Side-chain recognition in a minibinder for an aegerolysin type hemolysin

The target was an aegerolysin type hemolysin from Ophiocordycipitaceae, and the binder was a helical miniprotein of 76 residues.

Target sequence: MAYAQWIILLIANALPNRDIKVQNARADWGKFWKGNNRDNEMASWEVNQIVAGPGTTQGVKSCGRSDSASGTAGSLDLYDGDTRISHIWWNCPWGSKTNEFSALVDDSVRSLYHIDVSEHSLDAGSIGTVVVTIRNATGPSC

Starting design: QEVDEELFKEEYGNFFEEVDEFDEKQLENAIKEAKKQIKMYERVGKEGSIKYQFSKYMLKYLKLKLKEKREEKENQ

In silico complex, binder last:
């Protein structure tokens, strides 16, 4: 039952000239990890140092704690400068079949950004790898 | 606080079989983890959800199993 519950969040920045920053990361359940070894725990303050430059992708990884009945649940915010784009939340419970994931663009900036979310598991197993792509919203048609 | 047991069994498939294999330390850890999950639902305002109700039921079950484990040791 080592690390059965996990998520890998890939933040793909499709903004042409802006950084996307991770802020306010928290692990409500489980932990963040770094590199290729889930034993390499990453503190929330380290996650808050992640910056995805234009056209790049950065990962945020979380899992349940090893040798325990641990799921992963947590959240983080995506920022463009001082503007919050989205509050991302996930819940991948231990023992439970279904998962939860949310990555909606904040209402106040919905005219400025669009987020695409890749397929991921909500009804079995771990959430898996979720690609969250941030791009400029298209303006009104001609 | 009544849990729909059919929905719980559907959602939590092998939970009971896995927990039956737990020793005292594993049960103590599982209780700690269940409390973290319950706190998470409360923090995000989902106390009305079915998953919250299931988590509370799971915590109650784990506490009962731990009590049974401790009583077995006292009688040895």
């Amino acid at each position: 039952m080592a690390y059965a519950q996990w998520i890998i969040l890939l933040i793909a920045n499709a903004l042409p000239n802006r950084d996307i920053k991770v802020q306010n990361a928290r692990a409500d359940w489980g932990k963040f990890w770094k590199g290729n070894n889930r034993d390499n725990e990453m503190a929330s303050w380290e996650v808050n140092q992640i910056v995805a430059g234009p056209g790049t992708t950065q990962g945020v990884k979380s899992c349940g704690r090893s040798d325990s009945a641990s799921g992963t649940a947590g959240s983080l915010d995506l920022y463009d400068g001082d503007t919050r784009i989205s509050h991302i939340w996930w819940n991948c419970p231990w023992g439970s079949k279904t998962n939860e994931f949310s990555a909606l663009v904040d209402d106040s900036v919905r005219s400025l950004y669009h987020i695409d979310v890749s397929e991921h598991s909500l009804d079995a197993g771990s959430i898996g790898t979720v690609v969250v792509t941030i791009r400029n919203a298209t303006g009104p048609s001609c | 606080q009544e849990v729909d047991e059919e929905l719980f069994k559907e959602e939590y498939g092998n939970f009971f079989e896995e927990v039956d294999e737990f020793d005292e330390k594993q049960l103590e850890n599982a209780i700690k983890e269940a409390k973290k999950q319950i706190k998470m639902y409360e923090r995000v305002g989902k106390e009305g959800s079915i998953k919250y109700q299931f988590s509370k039921y799971m915590l109650k079950y784990l506490k009962l199993k731990l009590k049974e484990k401790r009583e077995e040791k006292e009688n040895q």

All structures were modelled, and each gain, loss or preservation of binding was judged by computation, not measured.

In the starting design, helix 3 lay across the target's strands, with E33 and Q37 against target W29 and M40 against target D28, A73, W89 and N91. Helices 1, 2 and 4 met the target loop running from W94 to T98. Each trial altered the working design, the best obtained up to that point. Below, target residues are labelled as such, and all others belong to the binder.

Trial 1. Consider E11→D + Q37→I, which was predicted to worsen binding. In helix 1, E11 had hydrogen-bonded to target S96, K97 and T98, while Q37 had rested on target W29. The variant could not be placed reliably on the target, so its contacts offered no explanation. A shorter acid may have lacked reach, or the branched isoleucine may have fitted poorly. Neither was kept.

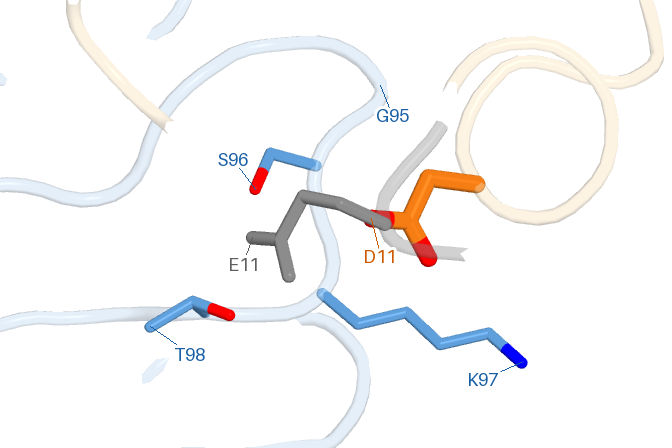
E11→D beside target G95 to T98, with the old side chain gray, the new one orange and target residues blue. The close-ups each come from a single predicted structure, whose polar contacts are dashed; the discussion ignores those that don't recur across predictions.

Trial 2. The predicted outcome for A30→S, relative to the working design, was essentially no change. This helix 3 alanine had only grazed target A69, whereas serine packed against it and hydrogen-bonded to its backbone. Contacts shifted both ways elsewhere, including K36 leaving target W29, which may have cancelled any benefit. The serine was not adopted.

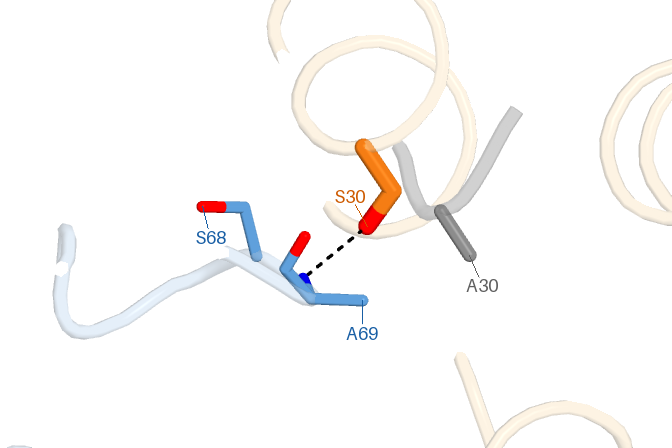
A30→S beside target S68 and A69.

Trial 3. The Q26→Y + S55→A variant, built from the working design, was modelled as the stronger binder. In helix 3, Q26 had made no lasting contact, but tyrosine lay against target S68 and A69. Position 55, in helix 4, stayed clear of the target in both forms. A broad ring covering small loop residues was the likelier cause, although alanine could have stabilized its helix. Both were carried forward.

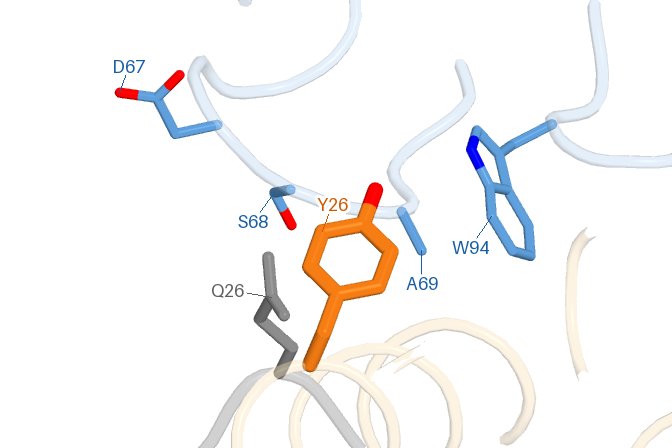
Q26→Y with target D67, S68, A69 and W94.

Trial 4. With A30→S + A34→F, predicted affinity improved. Serine again bonded to the backbone of target A69. One helical turn along, A34 had not engaged the target, but phenylalanine reached target W29, A69 and W94. Since serine alone had been neutral in an earlier background, filling this hydrophobic space probably mattered more. Both entered the working design.

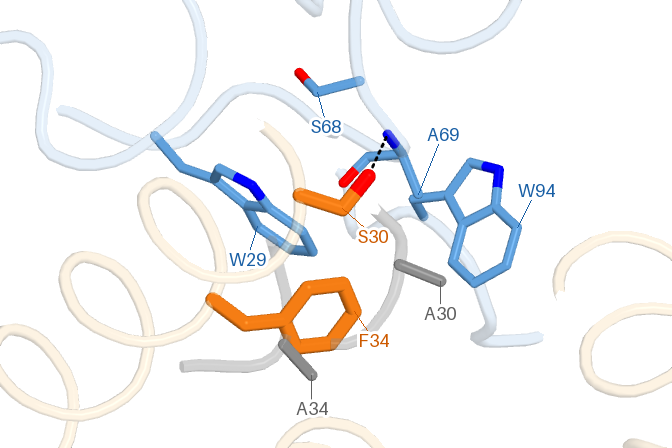
A34→F + A30→S with target W29, S68, A69 and W94.

Trial 5. The R43→Q variant's computed affinity was lower than the working design's. Late in helix 3, arginine had formed a salt bridge with target D28 and packed against target R26 despite their like charges. Glutamine hydrogen-bonded to target R26 but lost the bridge, and M40 slipped off target A73. The charge pair was apparently worth more than relief from repulsion, and arginine stayed.

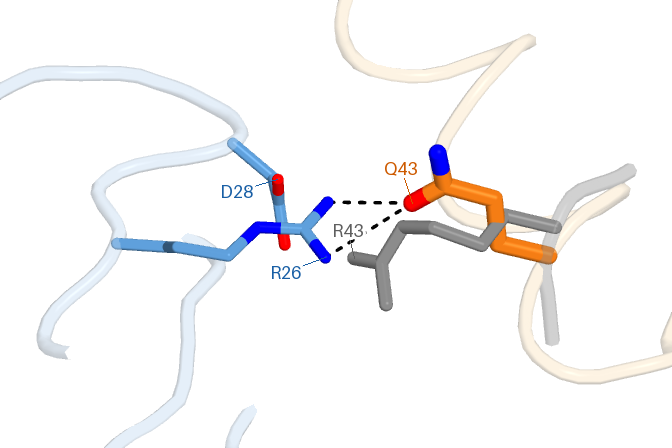
R43→Q beside target R26 and D28.

Trial 6. Consider next R43→Y + F54→Y, which reduced predicted binding. Tyrosine at 43 still packed on target R26 but offered target D28 no positive charge. In helix 4, F54 had touched target G95, a contact its more polar replacement did not hold. Either loss could have been responsible, and the pair was dropped.

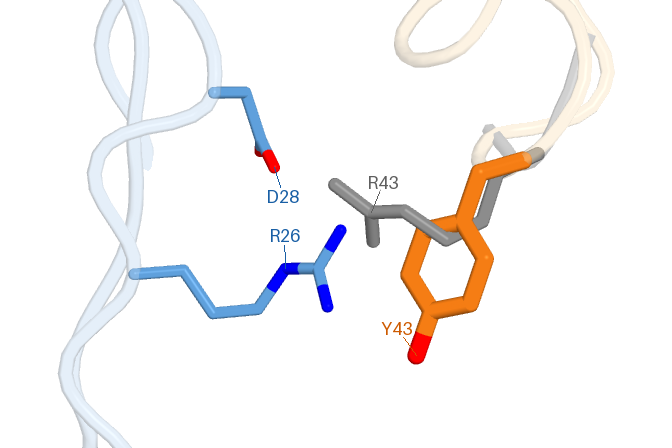
R43→Y beside target R26 and D28.

Trial 7. For Q37→G, the computed outcome was a gain. Glutamine had packed on target W29, whereas glycine only brushed target D28 and W29. Farther off, E10 and E11 gained backbone hydrogen bonds with target K97, and E11 bonded to target S96, although F34 left target W94. Glycine usually destabilizes a helix, but removing bulk here may have let the binder seat better. It was carried forward.

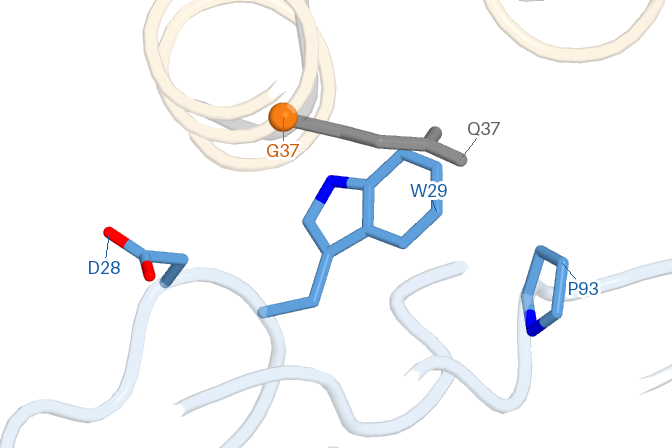
Q37→G with target D28, W29 and P93.

Trial 8. Built on that design, M40→F + R43→D was predicted to be the weaker binder. Phenylalanine kept methionine's contacts with target D28, A73 and W89 and added target N91. Aspartate scarcely reached target R26, its potential charge partner, and could not pair with target D28. The helix 1 bonds just gained also disappeared. The missing salt bridge could explain the result, leaving phenylalanine's own effect unknown. Neither was retained.

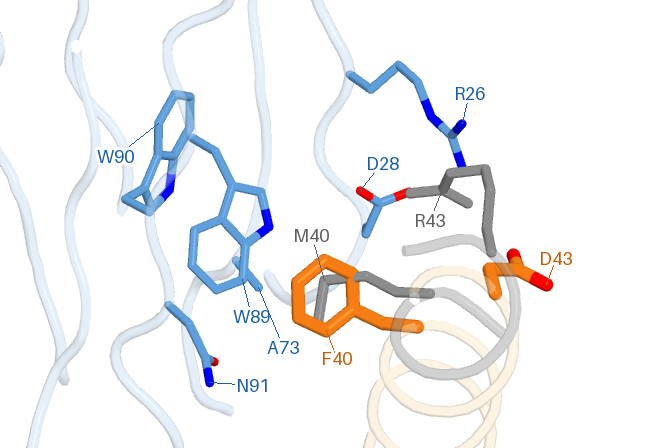
M40→F + R43→D with target R26, D28, A73, W89, W90 and N91.

Trial 9. With F22→L + M40→A, predicted affinity fell sharply. From a binder loop, F22 had packed on target A69 and W94, and leucine held neither. Alanine at 40 still touched target D28 but fell short of target A73 and W89. Two hydrophobic patches were thus uncovered together, in a loss that could not be apportioned between them. The pair was discarded.

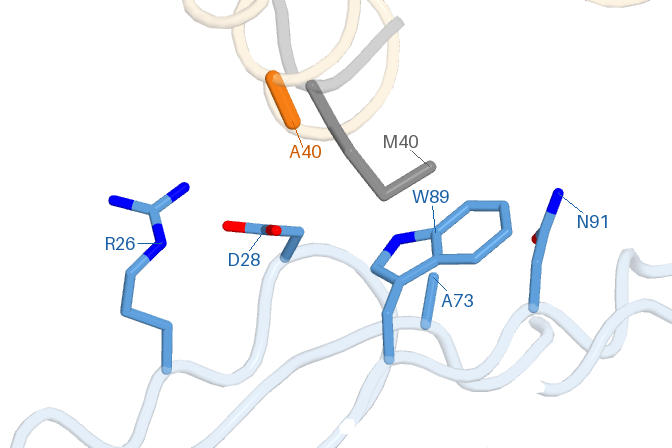
M40→A with target R26, D28, A73, W89 and N91.

Trial 10. The R43→L + K51→M variant seemed, by prediction, to bind less tightly. Leucine lost all of arginine's contacts. In helix 4, K51 had packed on target P93 and E100 and hydrogen-bonded to target T98; methionine lay against target T98 and E100 without that bond. Both nonpolar replacements removed a polar interaction, plausibly at a cost, and neither was kept.

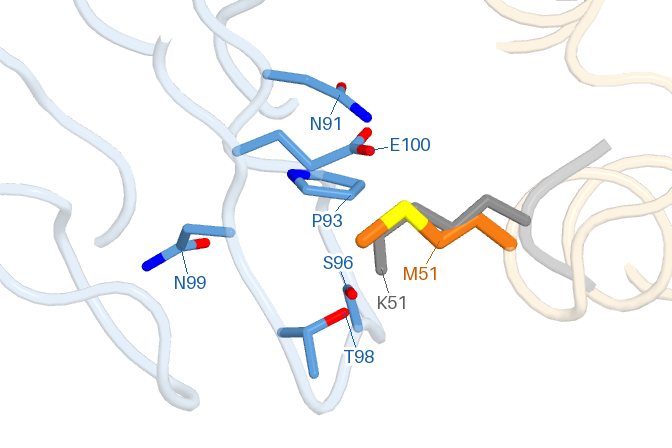
K51→M with target N91, P93, S96, T98, N99 and E100.

Trial 11. Consider Y26→Q + E33→N, which lowered computed affinity. Tyrosine had covered target D67, S68 and A69 and bonded to the backbone of target S68, while glutamine touched only target D67. Asparagine found hydrogen bonds to target S68 and A69, but gave up glutamate's salt bridge with target R65 and its bond to the backbone of target G30. The new bonds apparently did not repay the combined losses, and the working design stood.

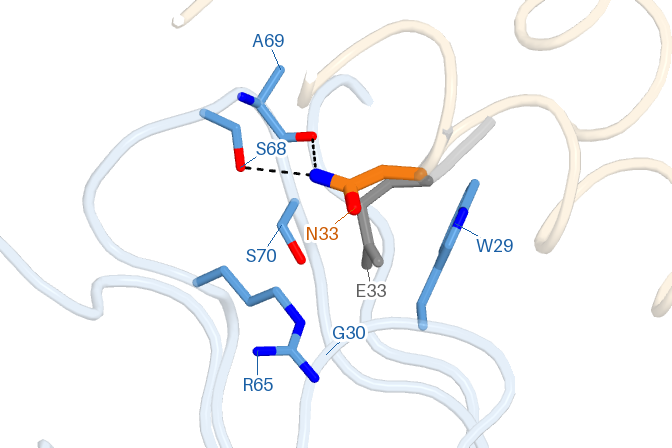
E33→N with target W29, G30, R65, S68, A69 and S70.

Trial 12. The modelled outcome for M58→V + L62→F, both in helix 4, was stronger binding. Valine surrendered methionine's marginal contact with target W94. Leucine had made no stable contact, but phenylalanine packed on target A69 and W94, and F34 returned to that tryptophan. A fuller aromatic cluster was the probable benefit, though valine was not tested separately. Both were carried forward.

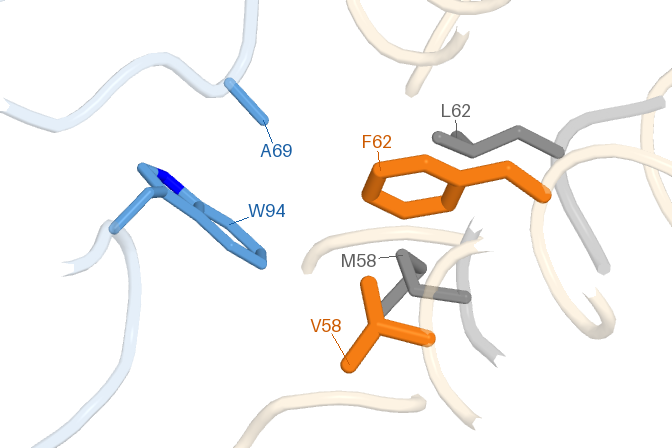
L62→F + M58→V with target A69 and W94.

Trial 13. The Y12→F + K51→N variant was expected to bind more weakly than the working design. In helix 1, phenylalanine preserved tyrosine's packing on target G95 and S96. Asparagine bonded to target S96 and the backbone of target T98, but lost lysine's contacts with target E100 and its side-chain bond to target T98. Backbone bonds from E10 and E11 to target K97 also lapsed. Lysine's reach and charge may have mattered, and both substitutions were dropped.

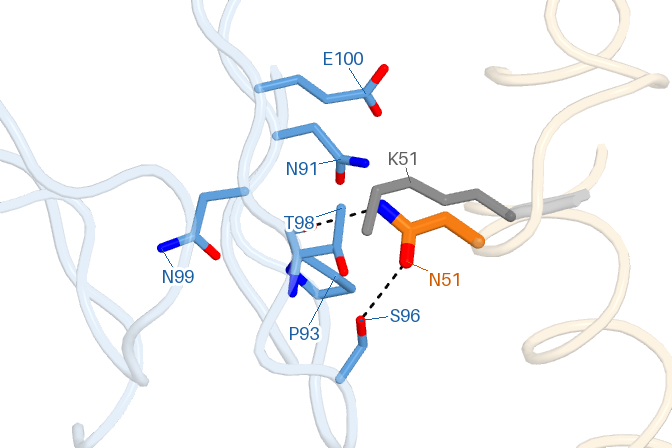
K51→N with target N91, P93, S96, T98, N99 and E100.

Trial 14. After K36→M + F62→L, modelled affinity worsened. In helix 3, methionine packed on target D28 as lysine had, though without a complementary charge. Leucine at 62 relinquished target A69 and W94. This agreed with a role for the ring in trial 12, without excluding a cost at 36. Neither was adopted.

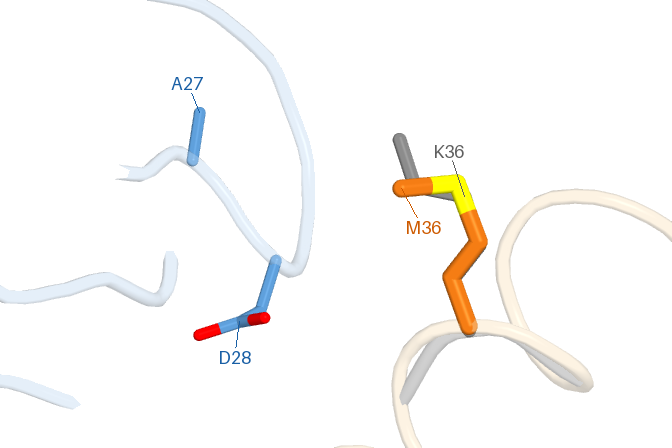
K36→M beside target A27 and D28.

Trial 15. The E33→K + R43→H variant's predicted affinity was far lower. Lysine replaced the salt bridge to target R65 with a like-charge encounter and lost the hydrogen bonds to target G30 and S70. Histidine only skimmed target R26 and did not pair with target D28. Breaking both salt bridges while adding repulsion plausibly explained the size of the loss. The pair was set aside.

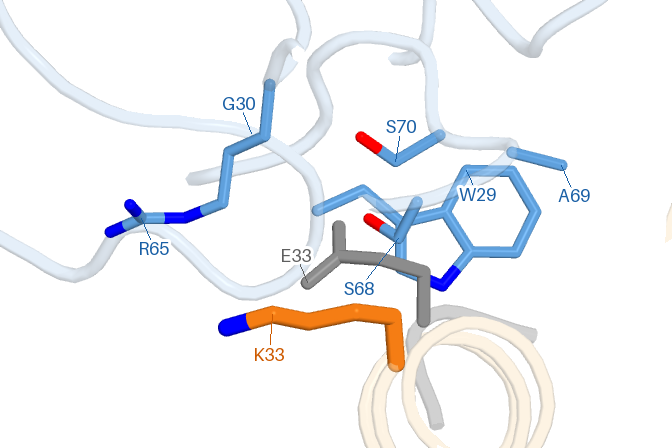
E33→K with target W29, G30, R65, S68, A69 and S70.

Trial 16. Consider E11→T + K46→T, which weakened predicted binding. Threonine at 11 made only glancing contact with target G95 to K97, in place of glutamate's hydrogen-bond network. In the loop after helix 3, K46 had packed on target W89 and formed a salt bridge with target E100; threonine did neither. Both replacements were probably too short, besides lacking charge, and neither was kept.

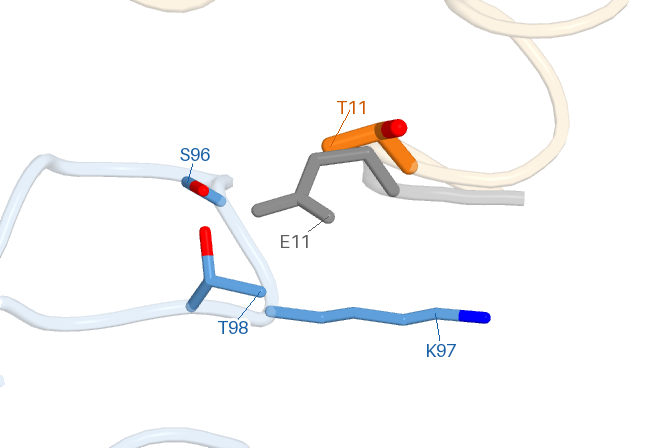
E11→T beside target S96, K97 and T98.

The best design overall came from trial 12 and carried Q26→Y + A30→S + A34→F + Q37→G + S55→A + M58→V + L62→F. It was predicted to bind far better than the starting design, with a confidently modelled interface.

Final design: QEVDEELFKEEYGNFFEEVDEFDEKYLENSIKEFKKGIKMYERVGKEGSIKYQFAKYVLKYFKLKLKEKREEKENQ

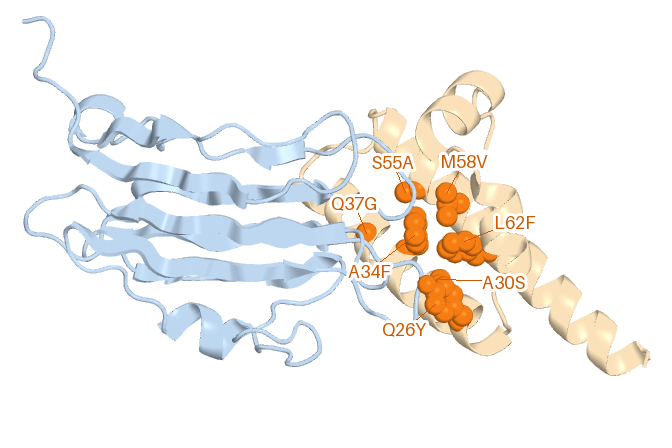
The whole final complex, with the target pale blue, the binder pale orange and side chains that differ from the start as orange spheres.

For this target, the predictions favored aromatic rings at 22, 34 and 62 around target W94, and tyrosine at 26 over target D67 to A69. They favored a substantial hydrophobic side chain at 40, against target A73 and W89, and minimal bulk at 37, beside target W29. Serine at 30 supplied a hydrogen bond but no predicted gain alone.

Around this core, they favored long, charged side chains: E33 for target R65, R43 for target D28, K46 for target E100, and E11 and K51 for hydrogen bonds to the target loop around T98. They disfavored shrinking the hydrophobic contacts, shortening or neutralizing these charged residues, and placing a positive charge at 33. Most of these preferences were inferred from paired substitutions; only those for glycine at 37 and arginine at 43 had support from a single substitution.